Researcher: A lone tyrosine stands out in a helical patch of our target, an acyl carrier protein from Actinomycetes. What does a nanobody need to fit there?

The target sequence is: MSLRADLYADITGFLTAKCDADPDELSAESDLYNDIGIDSLDLVAMAQTLQGAYGISMDDERIGSLRTVGDVLEFAVSKVETTATV

The starting nanobody is: EVQLVESGGGLVQPGGSLRLSCAASGRTSSIYAMAWYRQAPGKGRELVAGIRHKHIIIYADSVKGRFTISRDNAKNTLYLQMNSLRPEDTAVYYCAASTDDLNLFELGRAENYDYWGQGTLVTVSS

The predicted pose of the binder on its target:
């Protein structure tokens, strides 16, 4: 699986497992707050999970501006690519 | 079908080290994820470490810094290097494999693994 596919599966997996999101209704266009109903603590928890699994830093104030699953995906991809490995 | 055979278990003193091996055979190219689980007497099976295709690795908190999972795809073999062993590490250690694409939250759930070995006993005792 590609990096994007791995990250997407892990992001939607967090939402399904920890936030009770319906996997059949999730897409990159899903709004984290309006469609899924997470809060900022959930977003931080998801970021910490990805940080541990992928060895990246996601302690960026811009996390608070992410709105969709796709926003989280592209943010995480960018962090992995700027870490220059793995 | 995939078959898994563990080896490397034994008796070791606290603070010692062991290296477990799990040889995979059959349709090994279809394996997406592998993991080590352990089961102490009278307890359920618990995740020790999991490795997803390529580089993604998770560990149980109780073993972080002491155990290292790795996989040699050329030999179709999964390894668990166990250092600084403690009596509470005593258990039967099982190798598991899945052909399904598992995300991080699925790697730690035993029901997501369709193939299991017979187990190898590790005893840590003075």
């Amino acid at each position: 699986m590609s990096l994007r596919a791995d990250l997407y599966a892990d992001i939607t997996g967090f939402l399904t497992a920890k936030c009770d999101a319906d996997p059949d209704e999730l897409s990159a266009e899903s709004d984290l707050y309006n469609d899924i109903g997470i809060d900022s603590l959930d977003l931080v928890a998801m970021a910490q999970t990805l940080q541990g699994a992928y060895g990246i830093s996601m302690d960026d104030e811009r996390i608070g501006s992410l709105r969709t699953v796709g926003d989280v995906l592209e943010f995480a991809v960018s962090k992995v690519e700027t870490t220059a490995t793995v | 079908e995939v078959q898994l055979v563990e080896s490397g278990g034994g008796l070791v003193q606290p603070g010692g080290s062991l290296r477990l091996s799990c040889a995979a055979s059959g349709r090994t190219s279809s394996i997406y994820a592998m993991a080590w689980y352990r089961q102490a007497p009278g307890k359920g099976r618990e995740l020790v470490a999991g490795i997803r295709h390529k580089h993604i690795i998770i560990y149980a908190d109780s073993v972080k810094g002491r155990f290292t999972i790795s996989r040699d795809n050329a030999k179709n073999t999964l390894y668990l290097q166990m250092n600084s062993l403690r009596p509470e590490d005593t258990a039967v250690y099982y190798c598991a494999a899945s052909t399904d694409d598992l995300n991080l939250f699925e790697l730690g759930r035993a029901e997501n693994y369709d193939y299991w070995g017979q187990g190898t006993l590790v005893t840590v005792s003075s």

Modeller: All structures and binding effects here are computed predictions, not measurements. Numbering runs sequentially along each chain rather than by an antibody scheme. Every swap is in the binder, and each variant is compared with the baseline, the best design so far.

Researcher: What does Asn103→Tyr/Leu104→Asp do in the CDR3 loop?

Modeller: It is predicted to be harmful. It adds a ring and trades a hydrophobic side chain for an acid, but neither this variant nor the start has a reliable placement on the target, so contacts cannot explain the result.

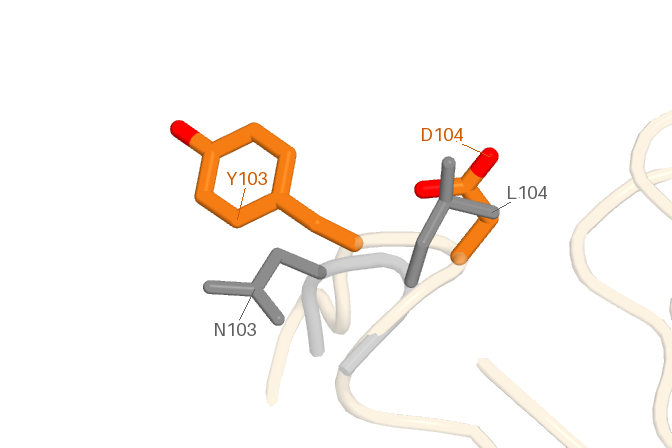
Asn103→Tyr/Leu104→Asp, with the old binder overlaid on the new pose, old side chains gray and new ones orange; target residues, blue elsewhere, are too distant to draw. Each close-up shows one of several predicted models, with close polar atoms joined by dashes; the text counts only contacts that most of the models share.

Researcher: And Asn103→Leu/Leu104→Tyr/Phe105→Thr, in the same loop?

Modeller: This too is predicted to be harmful. The aromatic ring effectively moves one position earlier, but the binder's placement stays uncertain, as does the cause.

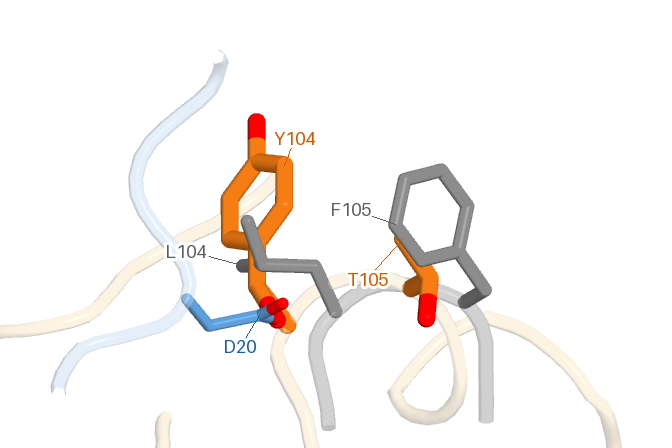
Leu104→Tyr/Phe105→Thr near target Asp20, with the old binder overlaid on the new pose.

Researcher: What about Tyr32→Lys/Asn103→Tyr/Leu104→Ile?

Modeller: The combination is predicted to be harmful, so the start remains the baseline. CDR1 gains a positive charge and CDR3 gains bulk, with no dependable interface to interpret.

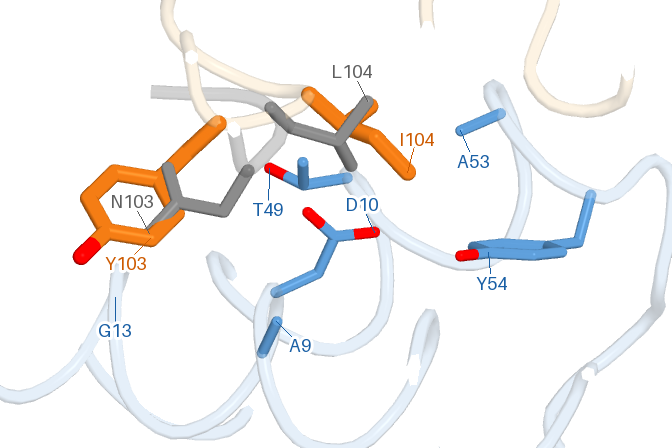
Asn103→Tyr/Leu104→Ile with target Ala9, Asp10, Ala53 and Tyr54.

Researcher: How does Ile57→Thr/Gly108→Glu fare?

Modeller: It is predicted to be helpful, and both swaps enter the baseline. The binder now has a defined pose. In CDR2, its Thr57 forms a backbone-to-backbone hydrogen bond with target Ala53, while its Glu108 in CDR3 grazes target Lys18. That bond does not use the side chain, so the smaller, more polar threonine may simply let the loop approach. Neither swap can be credited alone.

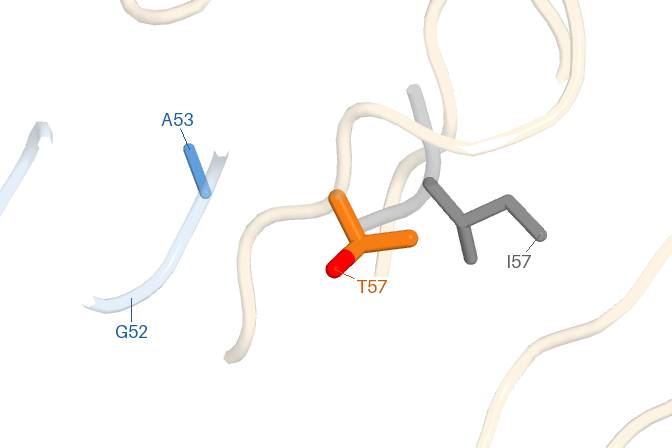
Ile57→Thr beside target Gly52 and Ala53.

Researcher: From there, what does Thr57→His/Leu104→Phe do?

Modeller: It is predicted to be very harmful. In the baseline, binder Leu104 rests against target Asp10 and Ala53 and hydrogen-bonds to Asp10 through its backbone, while binder Thr57 bonds to Ala53. The variant has no reliable pose, perhaps because rings crowd these close backbone approaches.

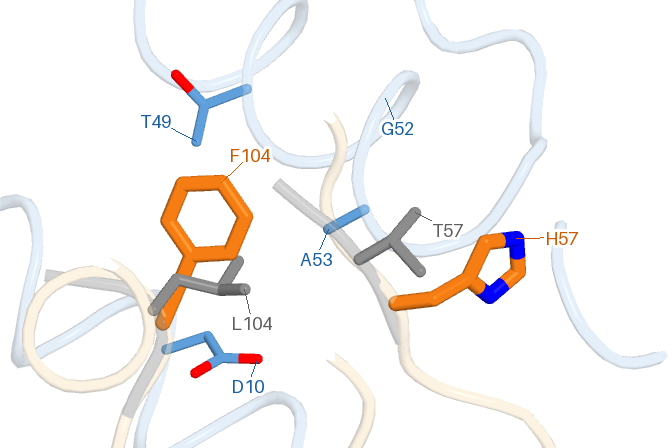
Thr57→His/Leu104→Phe with target Asp10, Thr49, Gly52 and Ala53.

Researcher: And a pair of acids, Thr57→Glu/Phe105→Glu?

Modeller: The pair is predicted to be strongly harmful, leaving the placement unresolved. Binder Phe105 ordinarily lies across target Gly13, Phe14, Ala17, Lys18 and Thr49. Glycine and alanine leave room for a ring on a helix face, and a carboxylate probably suits that surface poorly, though the swap at 57 may contribute.

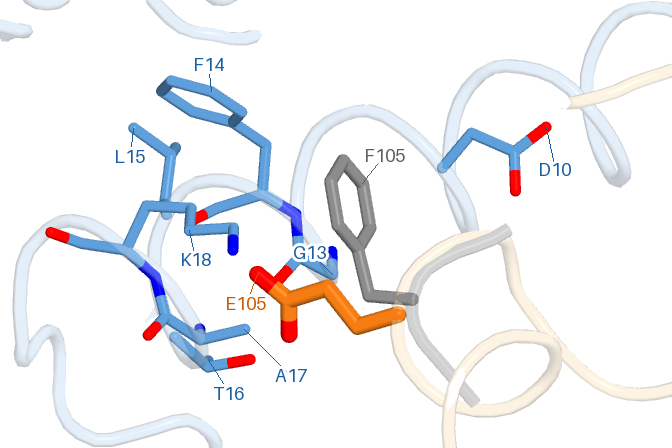
Phe105→Glu overlaid on the baseline pose, near target Gly13, Phe14, Ala17 and Lys18.

Researcher: What happens with His53→Gly/His55→Tyr/Asp101→Tyr?

Modeller: This set is predicted to be helpful, and all three carry forward. In CDR3, binder Asp101 sits near target Asp6, a like charge. Tyr101 instead hydrogen-bonds to Asp6 and lies against target Met1 and Ala9, plausibly turning repulsion into attraction.

In CDR2, Gly53 gives up the histidine's hydrogen bond to target Asp6, and position 55 only brushes target Ala53 before and after. Binder Ile56 loses its packing against Asp6. Binder Arg52 loses its packing there and its bond to that residue's backbone, but gains a hydrogen bond to target Tyr54. Each swap's share is unknown.

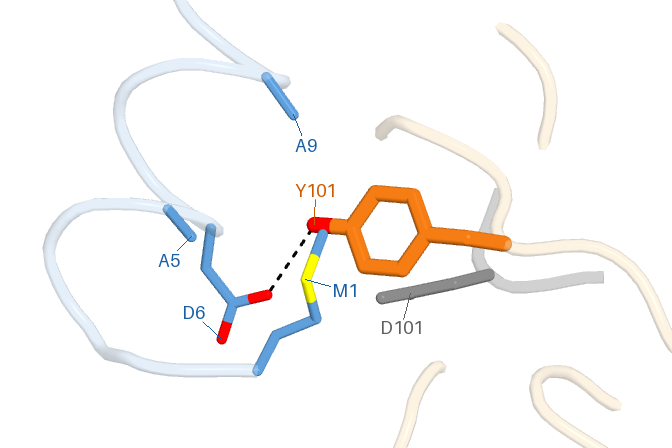
Asp101→Tyr with target Met1, Ala5, Asp6 and Ala9.

Researcher: How about Arg52→Asn/Ile56→Leu/Leu104→Tyr?

Modeller: That is predicted to be severely harmful, and no trustworthy pose remains. In the baseline, binder Arg52 forms a salt bridge with target Asp10, and binder Ile56 leans on target Tyr54. Neutral asparagine cannot keep the bridge, and tyrosine may overfill the leucine's space beside Asp10.

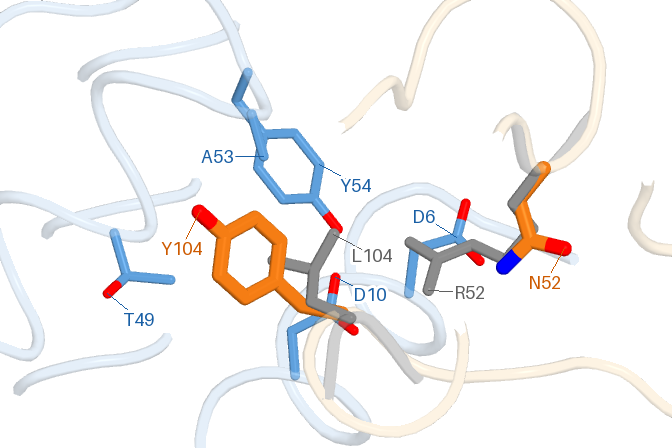
Arg52→Asn/Leu104→Tyr overlaid on the baseline pose, near target Asp6, Asp10, Ala53 and Tyr54.

Researcher: What is the effect of Ile56→Tyr/Asn103→Ser?

Modeller: It is predicted to be very harmful. Binder Ile56 and Asn103 sit against target Tyr54 and Ala9 respectively, and their replacements leave the pose uncertain. Tyrosine may be too large for the first contact, or serine too short for the second.

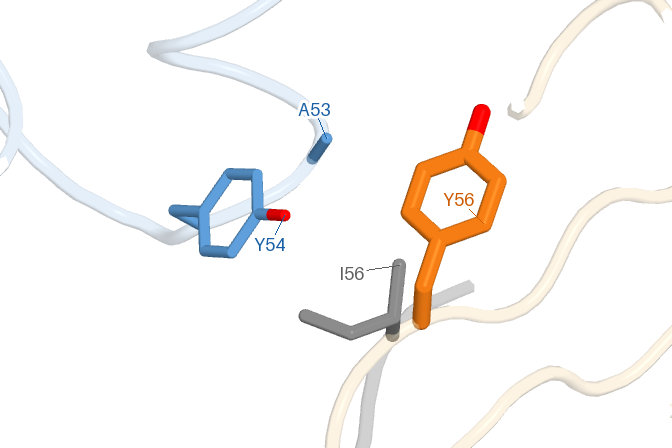
Ile56→Tyr beside target Ala53 and Tyr54.

Researcher: And Tyr55→Arg/Ile56→Val?

Modeller: Together they are predicted to be highly harmful, with no settled placement. Binder Tyr55 only skims target Ala53, so losing that contact explains little. The added charge or reduced packing against target Tyr54 could matter.

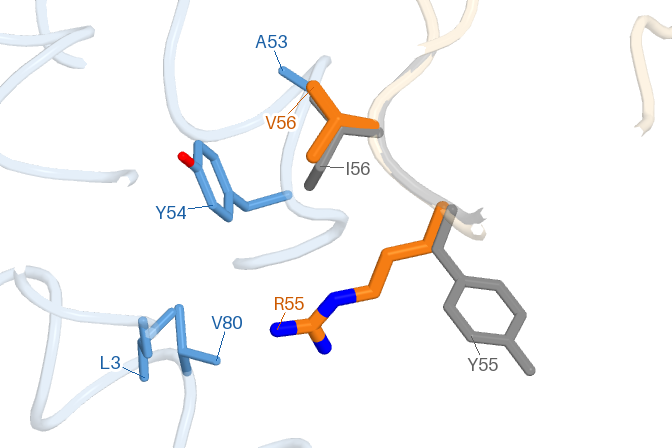
Tyr55→Arg/Ile56→Val overlaid on the baseline pose, near target Leu3, Ala53, Tyr54 and Val80.

Researcher: Where does Arg52→Thr/Thr57→Phe/Asn103→Tyr rank?

Modeller: Far below the baseline: it is predicted to be very harmful and cannot be placed reliably. Threonine cannot replace the arginine's salt bridge to target Asp10. Rings may also be too bulky where binder Thr57 now lightly touches target Ala53 and binder Asn103 meets target Ala9.

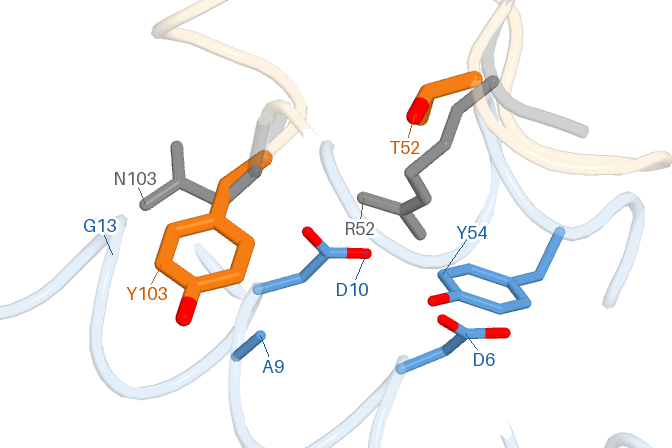
Arg52→Thr/Asn103→Tyr overlaid on the baseline pose, near target Asp6, Ala9, Asp10 and Tyr54.

Researcher: What about Arg52→Trp/Leu104→Asn/Phe105→Tyr?

Modeller: The trio is predicted to be strongly harmful, and the pose becomes doubtful. It removes the positive charge facing target Asp10, puts a polar side chain in place of the leucine against target Ala53, and adds a hydroxyl to the ring covering target Gly13 and Phe14. Any of these could contribute.

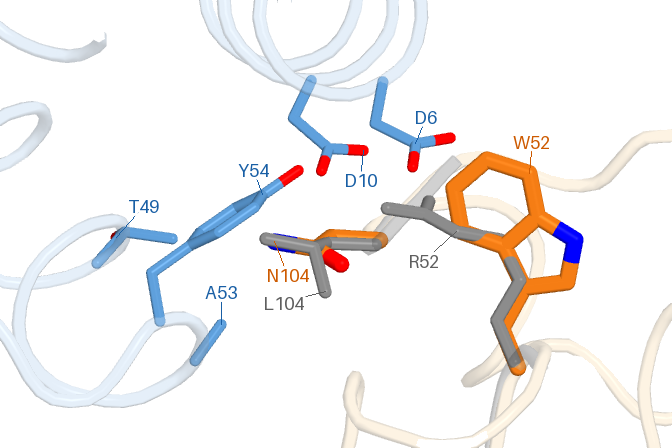
Arg52→Trp/Leu104→Asn overlaid on the baseline pose, near target Asp6, Asp10, Ala53 and Tyr54.

Researcher: And Lys54→Asp/Tyr55→Trp, in CDR2?

Modeller: This is predicted to be very helpful and becomes the baseline. Where the tyrosine only grazes target Ala53, binder Trp55 nestles against target Leu3 and Tyr54. Binder Ile56 regains contact with target Asp6, and binder Thr57 recovers its backbone bond to Ala53. The broad indole plausibly seats the loop better. Binder position 54 has no persistent contact either way, but its charge reversal may still play a part.

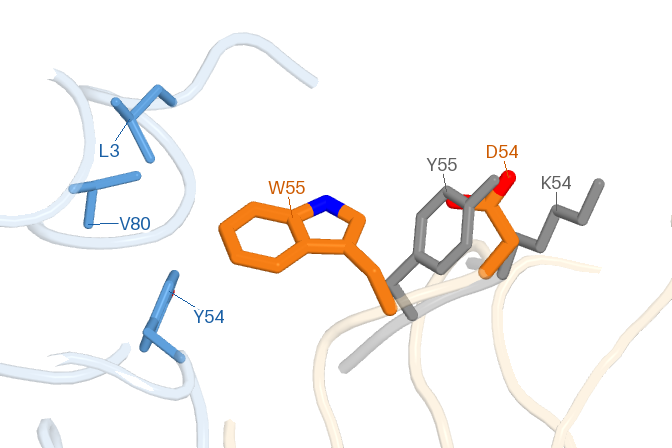
Lys54→Asp/Tyr55→Trp with target Leu3, Tyr54 and Val80.

Researcher: What comes of Trp55→Ile/Ile56→Val/Tyr101→Ser?

Modeller: It is predicted to be harmful, though the pose stays defined. Binder Ile55 keeps target Tyr54 but misses Leu3, and binder Val56 keeps target Ala53 and Tyr54 but misses Asp6. Ser101 loses the tyrosine's contacts with target Met1, Ala9 and Asp6.

Binder Tyr32 gains a hydrogen bond to Asp6, but binder Arg52 loses the salt bridge it has there in this baseline, and binder Phe105 leaves target Thr49. The smaller side chains seem to fit while covering too little.

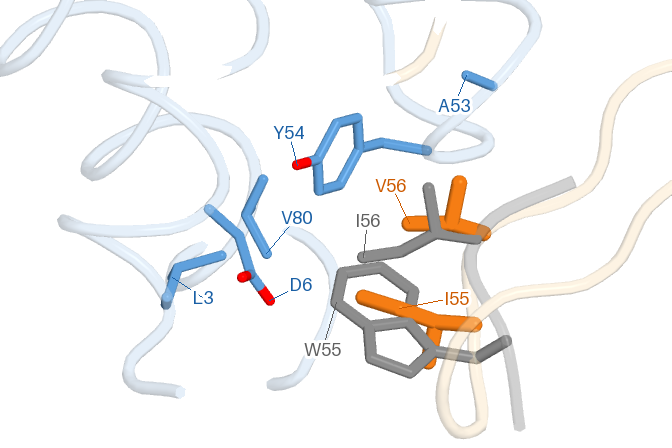
Trp55→Ile/Ile56→Val with target Leu3, Asp6, Ala53 and Tyr54.

Researcher: How does Arg52→Tyr/Ile56→Asn/Thr57→Met compare?

Modeller: It is predicted to be severely harmful, with no credible placement. Tyrosine cannot form salt bridges with target Asp6 and Asp10, asparagine probably packs less well against target Tyr54, and methionine may disturb the backbone bond to target Ala53.

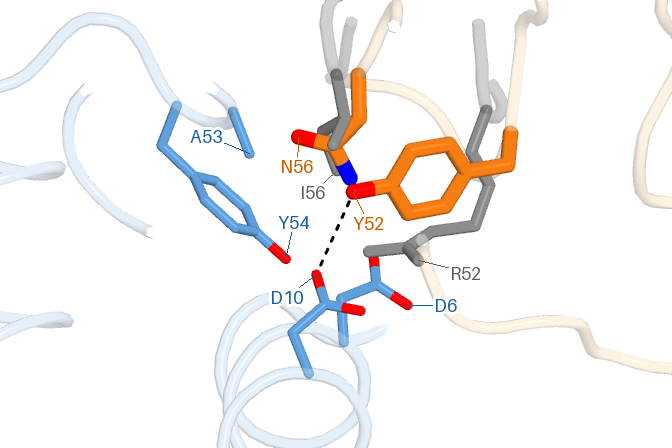
Arg52→Tyr/Ile56→Asn with target Asp6, Asp10, Ala53 and Tyr54.

Researcher: What about Trp55→Leu/Ile56→Met?

Modeller: These swaps are predicted to be very harmful. The baseline pair covers target Leu3, Asp6, Ala53 and Tyr54, whereas the variant has no clear pose. Both replacements are hydrophobic, which suggests that shape matters here as well.

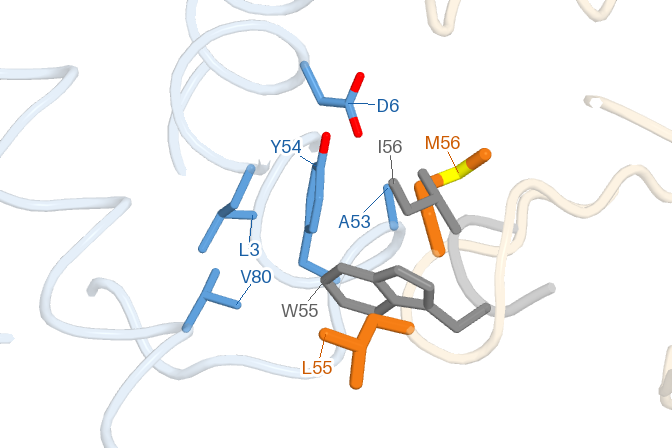
Trp55→Leu/Ile56→Met with target Leu3, Asp6, Ala53 and Tyr54.

Researcher: And Thr57→Ile/Leu104→His?

Modeller: That pairing is predicted to be highly harmful and leaves the interface undefined. It restores the starting isoleucine and puts a polar ring at 104. Both positions make backbone hydrogen bonds, to target Ala53 and Asp10 respectively, and the new side chains may hinder those approaches.

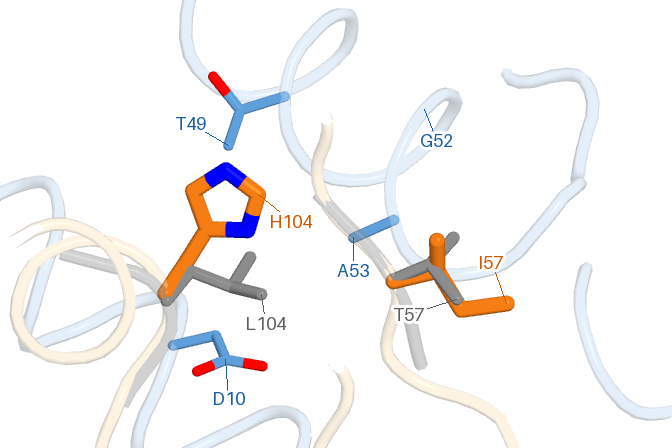
Thr57→Ile/Leu104→His overlaid on the baseline pose, near target Asp10, Thr49, Gly52 and Ala53.

Researcher: What does Arg52→Asp/Tyr101→Asp do?

Modeller: It is predicted to be strongly harmful, with no dependable pose. The arginine's salt bridges and the tyrosine's hydrogen bond and packing give way to acids, which target Asp6 and Asp10 would probably repel.

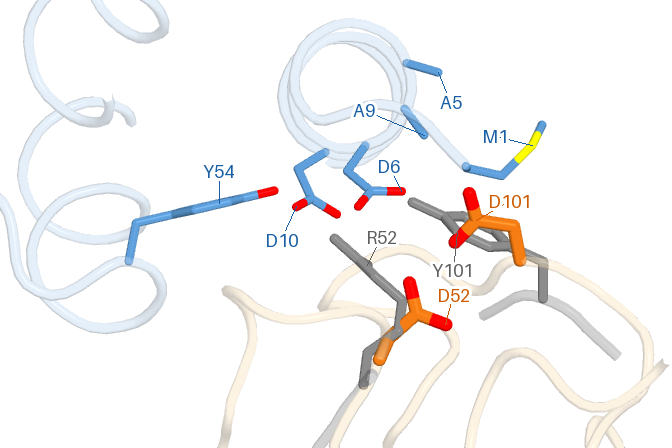
Arg52→Asp/Tyr101→Asp with target Met1, Asp6, Ala9, Asp10 and Tyr54.

Researcher: How does Arg52→Ile/Trp55→Val fare?

Modeller: The variant is predicted to be very harmful, and its placement is uncertain. Isoleucine offers no charge to target Asp6 and Asp10, and valine probably cannot span target Leu3 and Tyr54 as tryptophan does.

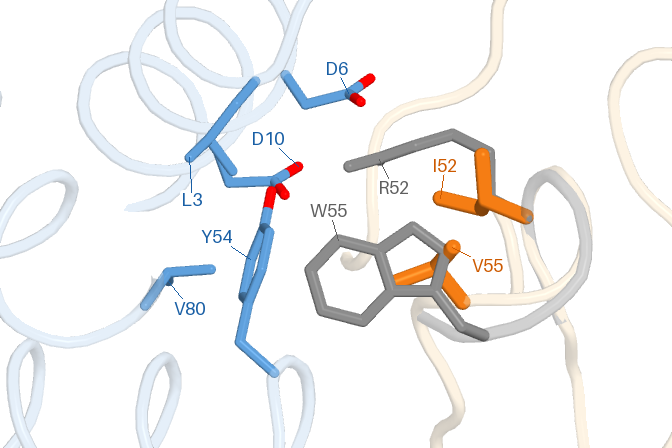
Arg52→Ile/Trp55→Val overlaid on the baseline pose, near target Leu3, Asp6, Asp10 and Tyr54.

Researcher: Which design is best overall?

Modeller: The one carrying His53→Gly/Lys54→Asp/His55→Trp/Ile57→Thr/Asp101→Tyr/Gly108→Glu. It ranks far above the start and has a confidently predicted interface.

Its sequence is: EVQLVESGGGLVQPGGSLRLSCAASGRTSSIYAMAWYRQAPGKGRELVAGIRGDWITIYADSVKGRFTISRDNAKNTLYLQMNSLRPEDTAVYYCAASTDYLNLFELERAENYDYWGQGTLVTVSS

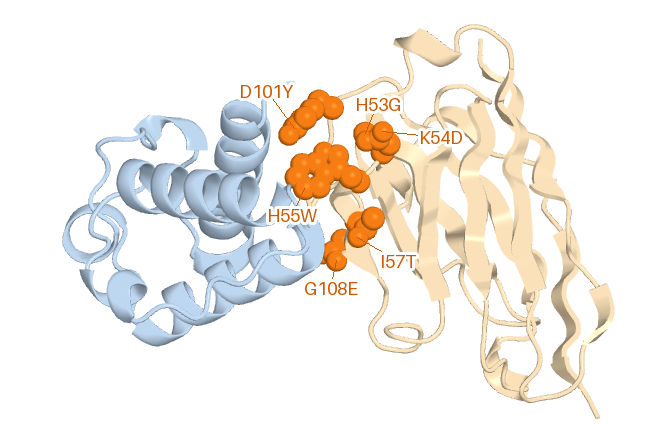
The whole final complex, with the target pale blue, the binder pale orange and side chains that differ from the start as orange spheres.

Researcher: So what does this target want from a binder?

Modeller: The predictions favor a positive charge facing its aspartates, flanked by well-fitted hydrophobic side chains. In CDR2, that means Arg52 pairing with target Asp6 and Asp10 and bonding to Tyr54, a broad Trp55 over target Leu3 and Tyr54, and a branched Ile56 alongside. A compact Thr57 suits the backbone approach to target Ala53.

In CDR3, they favor Tyr101 to bond with target Asp6 and cover Met1 and Ala9, Leu104 against target Asp10 and Ala53, and Phe105 across the helix face around target Gly13 and Ala17.

They disfavor losing the binder's Arg52, placing acids at 52, 101 or 105, shrinking the rings at 55 and 101, and adding rings at 56, 57, 103 or 104. Every variant combines swaps, so each preference for a single position remains an inference.